# Mutations in a nanobody directed at PtsN

The target was the bacterial PTS IIA-like nitrogen-regulatory protein PtsN.

Target sequence: MAFIDLIEPSVVQIPVRSKTKSEVLRELVDLLDKAGKLISADKALSALLDREAKGSTGLEEGIAVPHAKCDAVDQLTVAIGIAPDGIDFQAMDGKPSNLFFLLLAPPEQAGQHIEALSEIAKLTRSKSFCRLLLASQTPEEVVELFQEE

Starting nanobody, numbered sequentially along the chain: QVQLVESGGGLVQAGGSLRLSCAASGFTSRLTLIAWFRRAPGKEREFVAAILEIFNDPYYTDSVKGRFTISRDHAKNTVSLQMNSLRPEDTAVYYCARSDSNRVSIGEGYFDYWGQGTRVTVSA

A model of the two together, with the target as the first chain:
């Protein structure tokens, strides 16, 4: 199942309202829980926090890819958050993060997990694509940008 | 200019351990996979383990989970495969591989650069 096929309006948060790393993770987990994507919101959040403690998933130039493998999902699951004003996610370059790609996978789908992370990392190297995402005002606009591939 | 060089292969008894190393040169920092594959006598080359460079996240085929550990030494620009609890069926030539293509996956055809391989023999 390709990463792009998982993107629908219900898993897109615009704007992200949180101000700290742990709050952003909870906000996006709650979004997925409301969308019916999680077996357990508490386990998903714990797994994300545990993974984040091993090293920040905040990349350079405003991109963050919080991710974990856990039993809190039964398939590859994604949430997208857009924070135009930026949030301190303790990124590798010390700058605020604006685009959040949260990824969860069951442990047995590790291959699909690595492929999705690689696709996200590759897509986010396009400054023009990221600029269009950041300018989006609705979840539907975000979904449309991924469908133009 | 791009080179991948494996080392650490050898003969070991079942239950033993070996540590393979892969030195990479000629690469810039990129969002790539570095992987170990193996080819057993008379079989196709198969995926063993990979590490996604940017996040240092490891991935393993099912038959080696809990026994093998892939890790990266950022300072030495090397990737290692620690192989514990070795079994005769782990006997193979082990290859280091690196993706530099626009499509990243754990399939053999997605890797652009390959080492020459290092032989591992596990005796009963």

All structures and outcomes described here were predicted by computation, not observed in experiments.

## S105D and I106V

The first mutant altered two neighbours in the binder's CDR3. Ser105 had hydrogen-bonded to target Glu115, while Ile106 had grazed target Gly111, Ile114 and Glu115. The mutant's predicted affinity was lower than that of the starting design, which remained the incumbent.

Neither new residue held a steady contact, and the binder shifted on the target. Aspartate may have been repelled by Glu115, and valine may have been too short to reach the surface, but the two effects could not be separated.

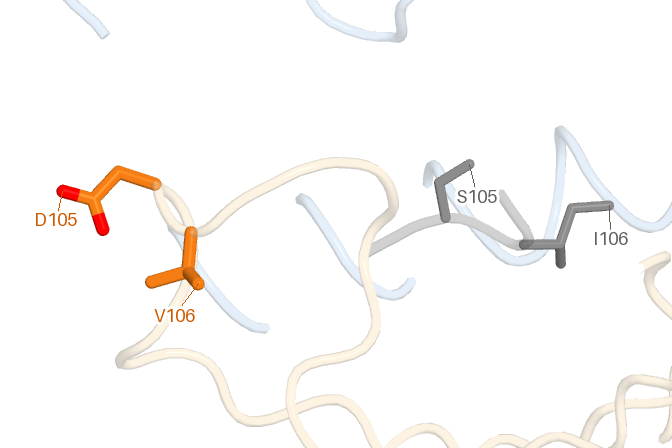
S105D and I106V, with the old binder laid onto the new pose, old side chains gray and new ones orange; target residues, elsewhere blue, were too distant to draw. Here and below, any dashes link polar atoms that lie close in one sampled model; a bond that most other predictions lack is treated as absent in the text.

## P58L and S105R

Binder Pro58 had made a backbone hydrogen bond to target Lys69, and Ser105 its hydrogen bond to target Glu115. The predictions suggested that this mutant might well bind less tightly than the incumbent, and it was set aside.

Leu58 preserved the backbone bond. Arg105 rested against Glu115 but formed neither a hydrogen bond nor a salt bridge, a possible cause of the decline. Opposite charges need suitable geometry as well as proximity to pair.

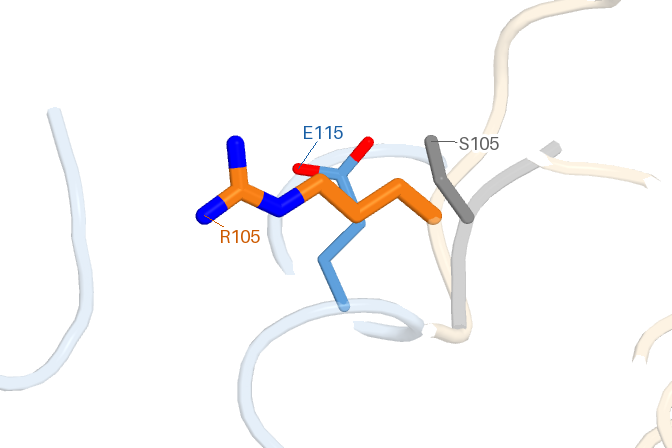
S105R beside target Glu115.

## I54Y and S105E

Ile54, in the binder's CDR2, had lain against target Leu59, and Ser105 against target Glu115. The two mutations were expected to leave the binder far less able to bind, and neither was kept.

No reliable pose emerged, so contacts could not explain the result. Crowding by the tyrosine ring and repulsion between the glutamates were both possible.

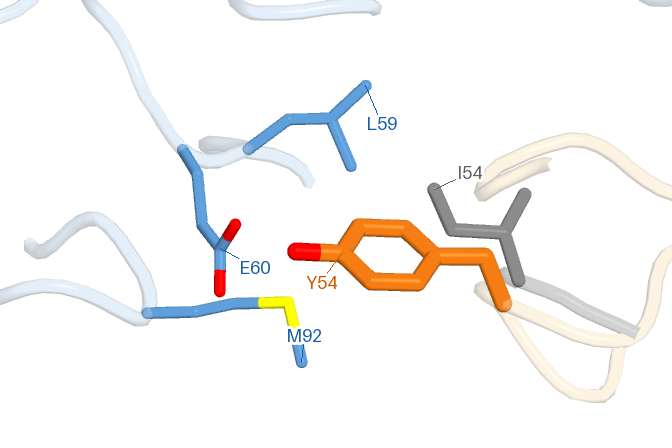
I54Y with target Leu59, Glu60 and Met92.

## L31Y and N102R

Leu31, in the binder's CDR1, had touched target Ala121 and Arg125, while Asn102 had met target Lys122 through packing and a backbone hydrogen bond. Benchmarked against the incumbent, the mutant ranked higher for predicted binding and took its place.

Tyr31 kept both of leucine's partners and also reached target Leu59, whereas Arg102 only brushed target Glu119 and Lys122. Binder Arg30 gained a salt bridge to target Glu60, although hydrogen bonds to target Lys69 and His113 disappeared. The ring's reach from helix to loop offered a plausible explanation, but this pair alone could not assign the credit.

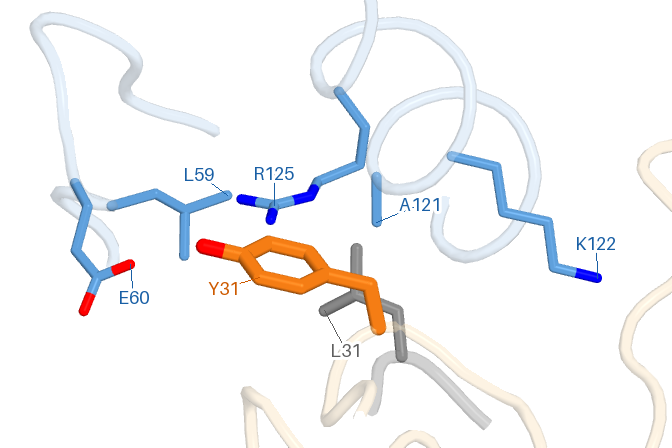
L31Y among target Leu59, Glu60, Ala121, Lys122 and Arg125.

## R30I and I106V

In the new incumbent, binder Arg30 had paired with target Glu60, and Ile106 had packed against target Glu115 and made a backbone hydrogen bond to it. Bearing R30I and I106V, the binder was predicted to bind less strongly, so the incumbent stood.

Both positions lost steady contact and the pose moved. Isoleucine could not replace a salt bridge, and valine again appeared too short at position 106. Either loss might have been responsible.

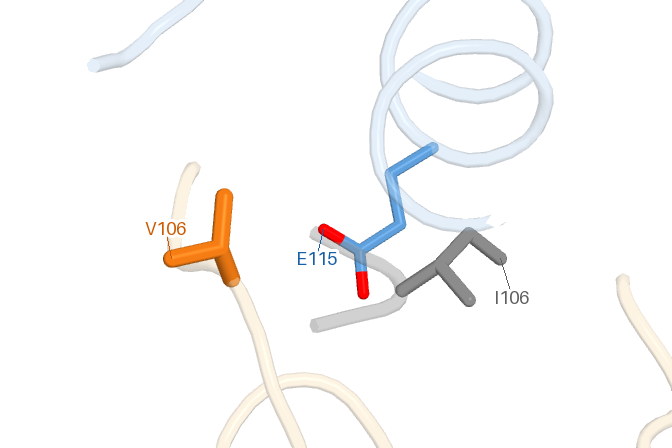
I106V near target Glu115, with the old binder laid onto the new pose.

## L33I

Binder Leu33, here exchanged for its isomer, had packed against target Ile114. Computed affinity seemed lower than the incumbent's, and leucine was retained.

Ile33 still touched Ile114 and added target Ser118, while binder Phe55 gained target Met92. The contacts therefore did not explain the decline. Branching closer to the backbone may have suited this position less well.

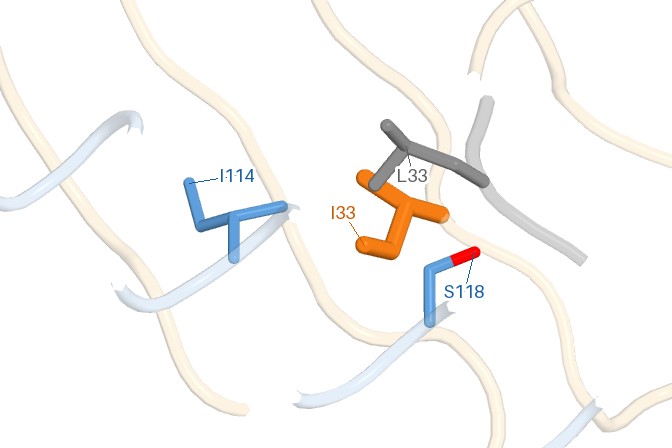
L33I with target Ile114 and Ser118.

## V104G

Binder Val104 had only skimmed target Glu115, Ser118, Glu119 and Lys122. Taken alone, V104G was predicted to give about as tight a complex as the incumbent, which stayed in place.

Gly104 remained in faint contact with Glu115 and Glu119. Elsewhere, a backbone hydrogen bond to Lys122 passed from binder Ser101 to Arg102, and binder Tyr110 bonded to Ser118, while Ile54 left target Leu59. The small loss was apparently absorbed by this rearrangement.

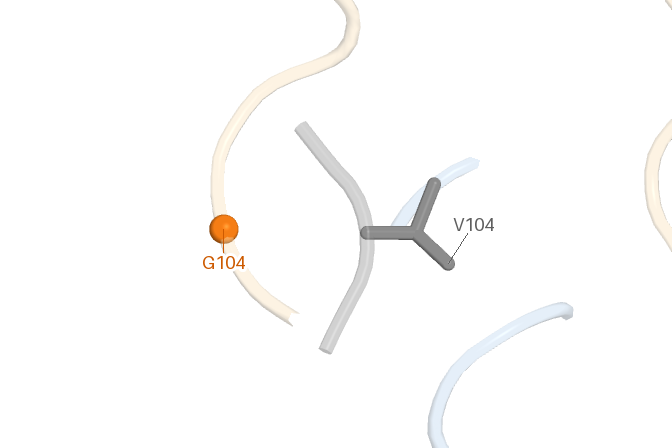
V104G, with the old binder laid onto the new pose and no target residue near enough to draw.

## Y31L and V104T

Binder Tyr31 had spanned target Leu59, Ala121 and Arg125, while Val104 had lightly touched the helical surface around target Ser118. This mutant was expected to be far less able to bind and was discarded.

It could not be placed on the target with confidence. Since position 104 had just tolerated glycine, suspicion fell on the loss of tyrosine, although a penalty from threonine's hydroxyl could not be excluded.

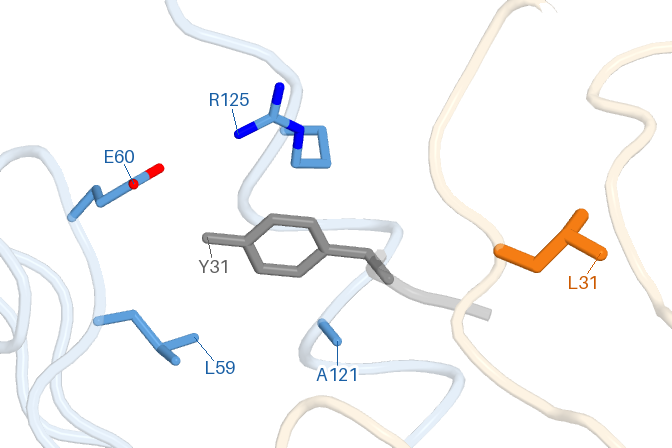
Y31L laid onto the earlier design's pose, with target Leu59, Glu60, Ala121 and Arg125.

## Y31D

A small acidic residue replaced binder Tyr31, which had lain against target Leu59, Ala121 and Arg125. Against the incumbent, the mutant ranked lower for predicted binding, and tyrosine stayed.

In a shifted pose, Asp31 formed a salt bridge to Arg125 and a backbone hydrogen bond to target Ser118, and packed against target Ala121, Lys122 and Arg125. These polar gains apparently did not make up for a broad aromatic surface, perhaps because stripping water from a carboxylate is costly.

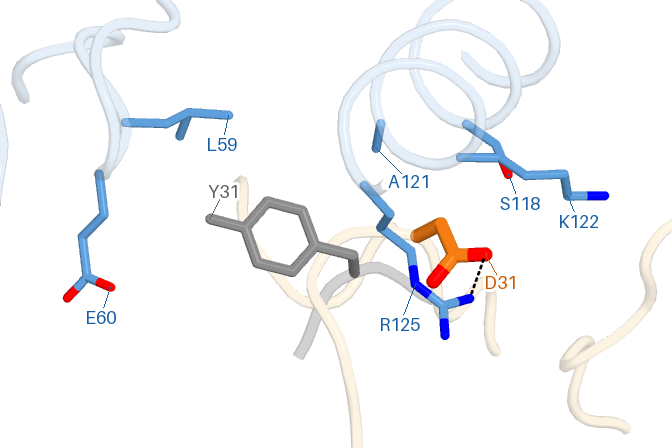
Y31D with target Leu59, Glu60, Ser118, Ala121, Lys122 and Arg125.

## V104G and S105G

Binder Val104 had made only glancing contacts around target Ser118, and Ser105 by now scarcely reached target Glu115. With both replaced by glycine, the binder was modelled as binding with roughly unchanged strength, and the incumbent was kept.

The glycines stayed loosely associated with the same helical surface. In this background, neither side chain seemed to contribute much.

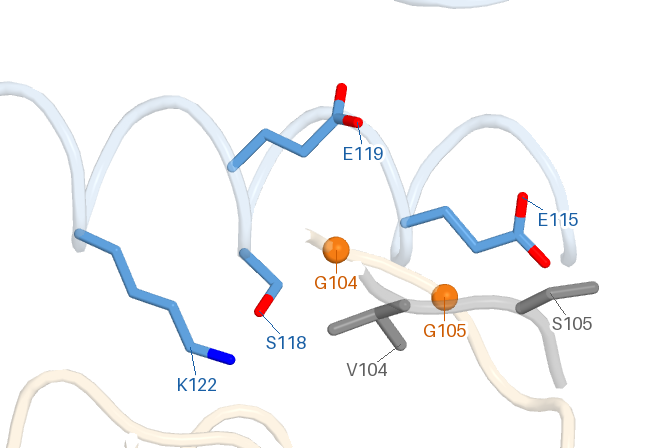
V104G and S105G with target Glu115, Ser118, Glu119 and Lys122.

## D57W and G107H

Binder Asp57 had formed a salt bridge with target Arg51 and a hydrogen bond with target His67, while Gly107 had no lasting contact. The mutant's predicted affinity appeared about the same as the incumbent's, and it was not carried forward.

Trp57 spread across target Arg51, His67, Lys69, His113, Ile114 and Leu117, whereas His107 found no steady partner. The wider packing may have offset the loss of aspartate's polar bonds and of the salt bridge between binder Arg30 and target Glu60.

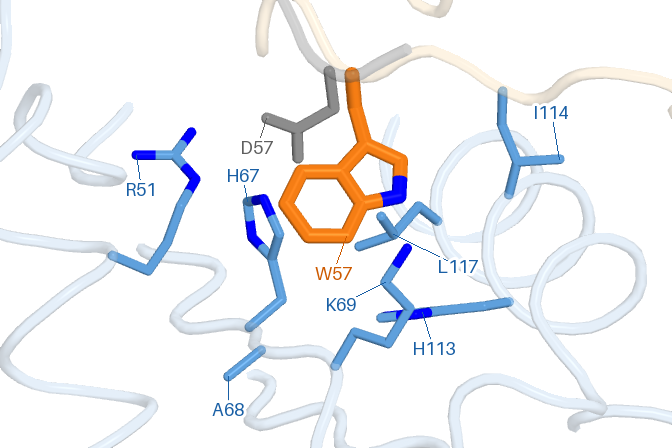
D57W among target Arg51, His67, Lys69, His113, Ile114 and Leu117.

## D57Q and I106L

Binder Asp57, the partner of target Arg51 and His67, was next changed together with Ile106, which had contacted target Glu115. By prediction, this mutant might well bind more tightly than the incumbent, and it became the new one.

Gln57 gave up the polar bonds and settled against target Ile114 and Leu117. Leu106 kept the packing and backbone hydrogen bond with Glu115 and also reached Ile114, while binder Val104 now packed against target Ser118 and Glu119. Fuller coverage of the helical face probably helped, though neither mutation was tested alone.

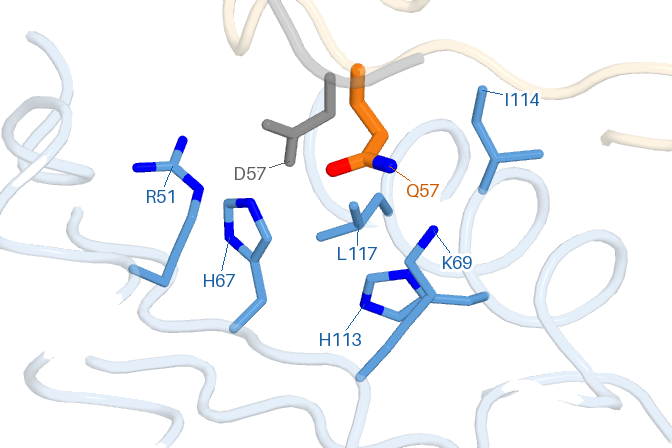
D57Q with target Arg51, His67, Lys69, His113, Ile114 and Leu117.

## S101Q

Binder Ser101 had made a backbone hydrogen bond to target Lys122. The mutation was predicted to leave the binder better able to bind, and it joined the incumbent.

Gln101 made the same bond, so its own contacts did not explain the gain. Binder Val104, however, acquired a backbone hydrogen bond to target Glu119, which suggested an indirect effect on how CDR3 sat against the helix.

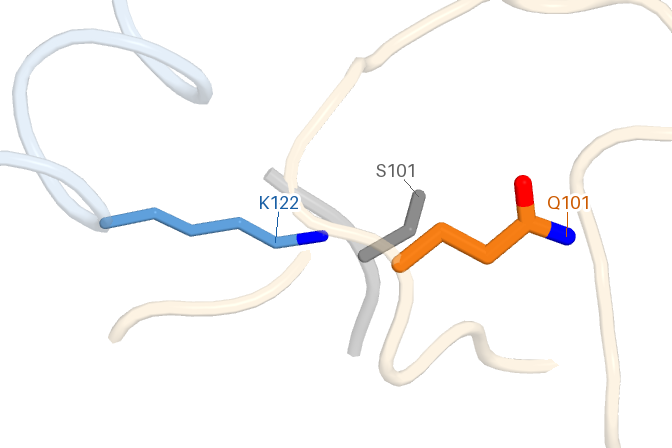
S101Q beside target Lys122.

## Y31T and S99A

Binder Tyr31 had rested on target Ala121 and Arg125, and Ser99 had just reached target Lys122. Compared with the incumbent, the mutant ranked far lower for computed binding and was dropped.

Thr31 touched all three residues, and Ala99 made a backbone hydrogen bond to Lys122. The pose shifted, however, bringing binder Phe47 onto the target while Ile54, Phe55 and Gln57 lost target Met92, Thr57 and Ile114, respectively. The smaller side chains may have favored a placement that suited CDR2 poorly.

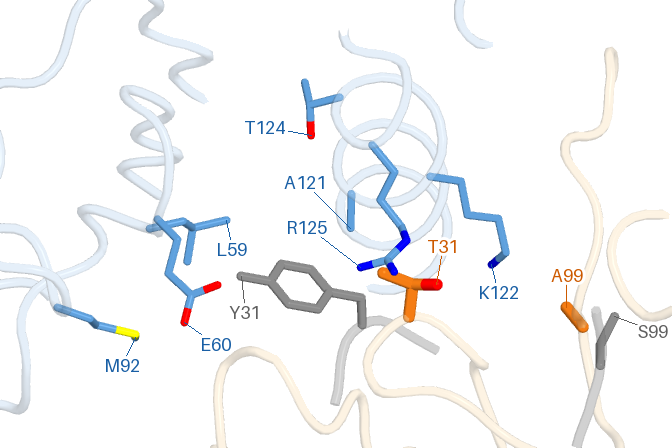
Y31T and S99A with target residues including Leu59, Met92, Ala121, Lys122 and Arg125.

## I54W and Y59V

Binder Ile54 had packed against target Leu59 and Met92, and binder Tyr59 against target Ala110, Gly111 and Ile114. Carrying both mutations, the binder was predicted to bind far less strongly, and the incumbent remained.

There was no dependable pose to interpret. Tryptophan may have been too bulky and valine too small. As with I54Y, an accompanying mutation prevented a firm verdict on aromatic rings at position 54.

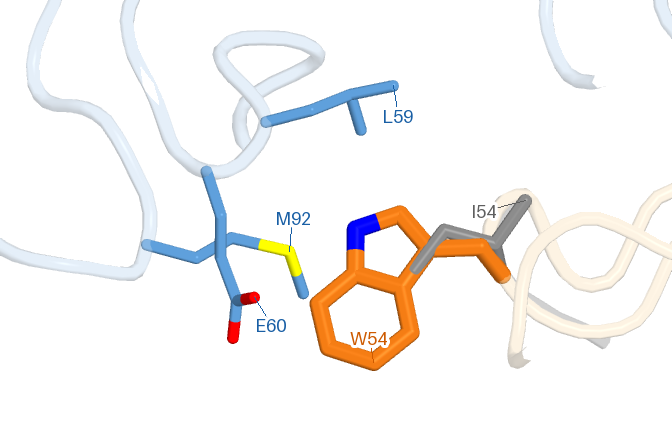
I54W with target Leu59, Glu60 and Met92.

## Y31L

Binder Tyr31, in contact with target Ala121 and Arg125, was returned to leucine with no other change. Predicted affinity was far lower than the incumbent's, so tyrosine was kept.

Leu31 held Arg125 but lost Ala121, and a new hydrogen bond from binder Ser99 to target Lys122 evidently did not compensate. This mutant isolated the value of tyrosine over leucine, probably a matter of the ring covering more of the helix.

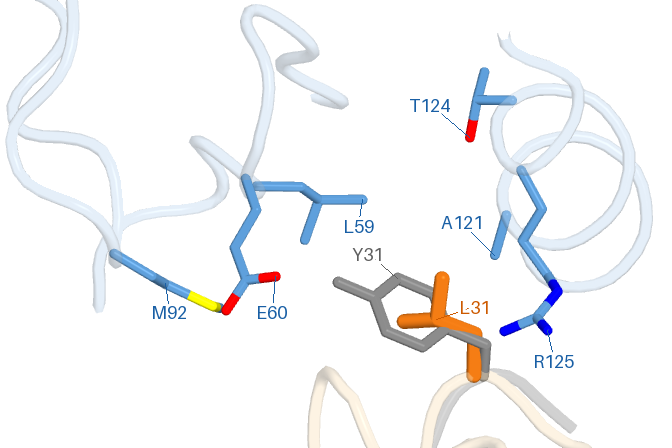
Y31L with target Leu59, Glu60, Met92, Ala121, Thr124 and Arg125.

## V104G alongside Gln57, Gln101 and Leu106

In this incumbent, binder Val104 had packed against target Glu115, Ser118, Glu119 and Lys122, with a backbone hydrogen bond to Glu119. Taken alone, V104G was now expected to make binding far less tight, and valine stayed.

Gly104 kept the backbone bond but none of the packing, and binder Gln57 lost target Leu117. New hydrogen bonds from binder Ser99 and Tyr110 did not rescue it. A once neutral mutation had become costly, presumably because the intervening changes had seated valine against the helix.

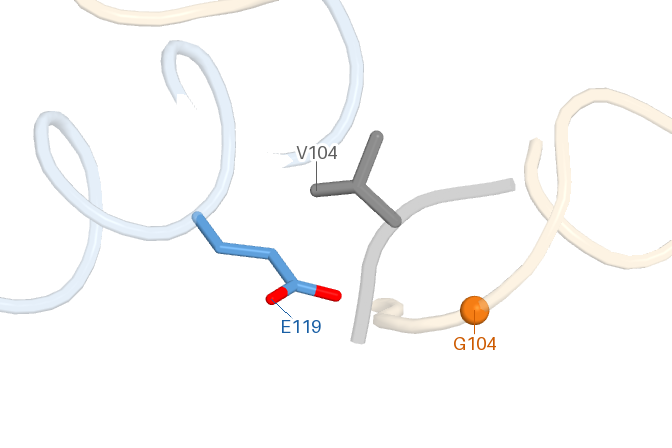
V104G near target Glu119, with the old binder laid onto the new pose.

## The design carrying L31Y, D57Q, S101Q, N102R and I106L

The best design overall was the incumbent established by S101Q. It ranked far above the starting nanobody for predicted binding, and its interface was modelled with confidence.

Final sequence: QVQLVESGGGLVQAGGSLRLSCAASGFTSRYTLIAWFRRAPGKEREFVAAILEIFNQPYYTDSVKGRFTISRDHAKNTVSLQMNSLRPEDTAVYYCARSDQRRVSLGEGYFDYWGQGTRVTVSA

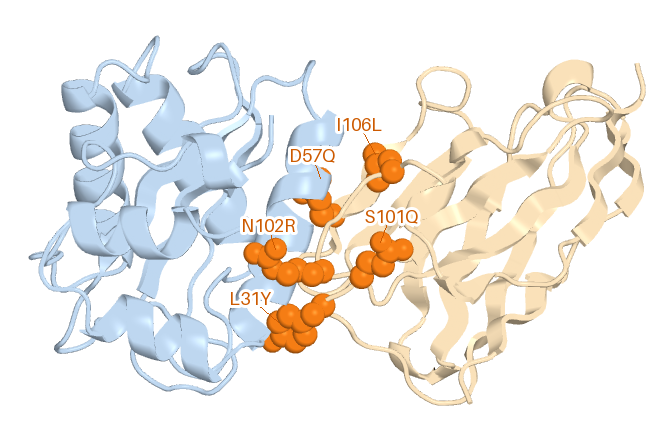
The final complex, with the target pale blue, the binder pale orange and side chains that differ from the start as orange spheres.

## What the predictions favored against PtsN

The predictions favored broad packing along the target's helical face from Ala110 to Arg125. The clearest binder requirements were the aromatic Tyr31 over target Ala121 and Arg125 and, once CDR3 was seated, the compact, nonpolar Val104 near target Ser118 and Glu119. Leucine was preferred to isoleucine at position 33, and glutamine to serine at 101.

Binder Leu33, Leu52, Gln57, Tyr59 and Leu106 surrounded target Ile114 with uncharged side chains, while backbone hydrogen bonds tied CDR3 to target Glu115, Glu119 and Lys122. The hydrophobic binder residues Ile54 and Phe55 covered the loop surface around target Leu59, although Phe55, like Leu52, was never varied.

The predictions disfavored smaller residues at position 31, even one that gained a salt bridge, and glycine in place of a well-packed Val104. Large aromatics at 54, charged residues at 105 and valine at 106 also appeared worth avoiding, though each was seen only alongside another mutation.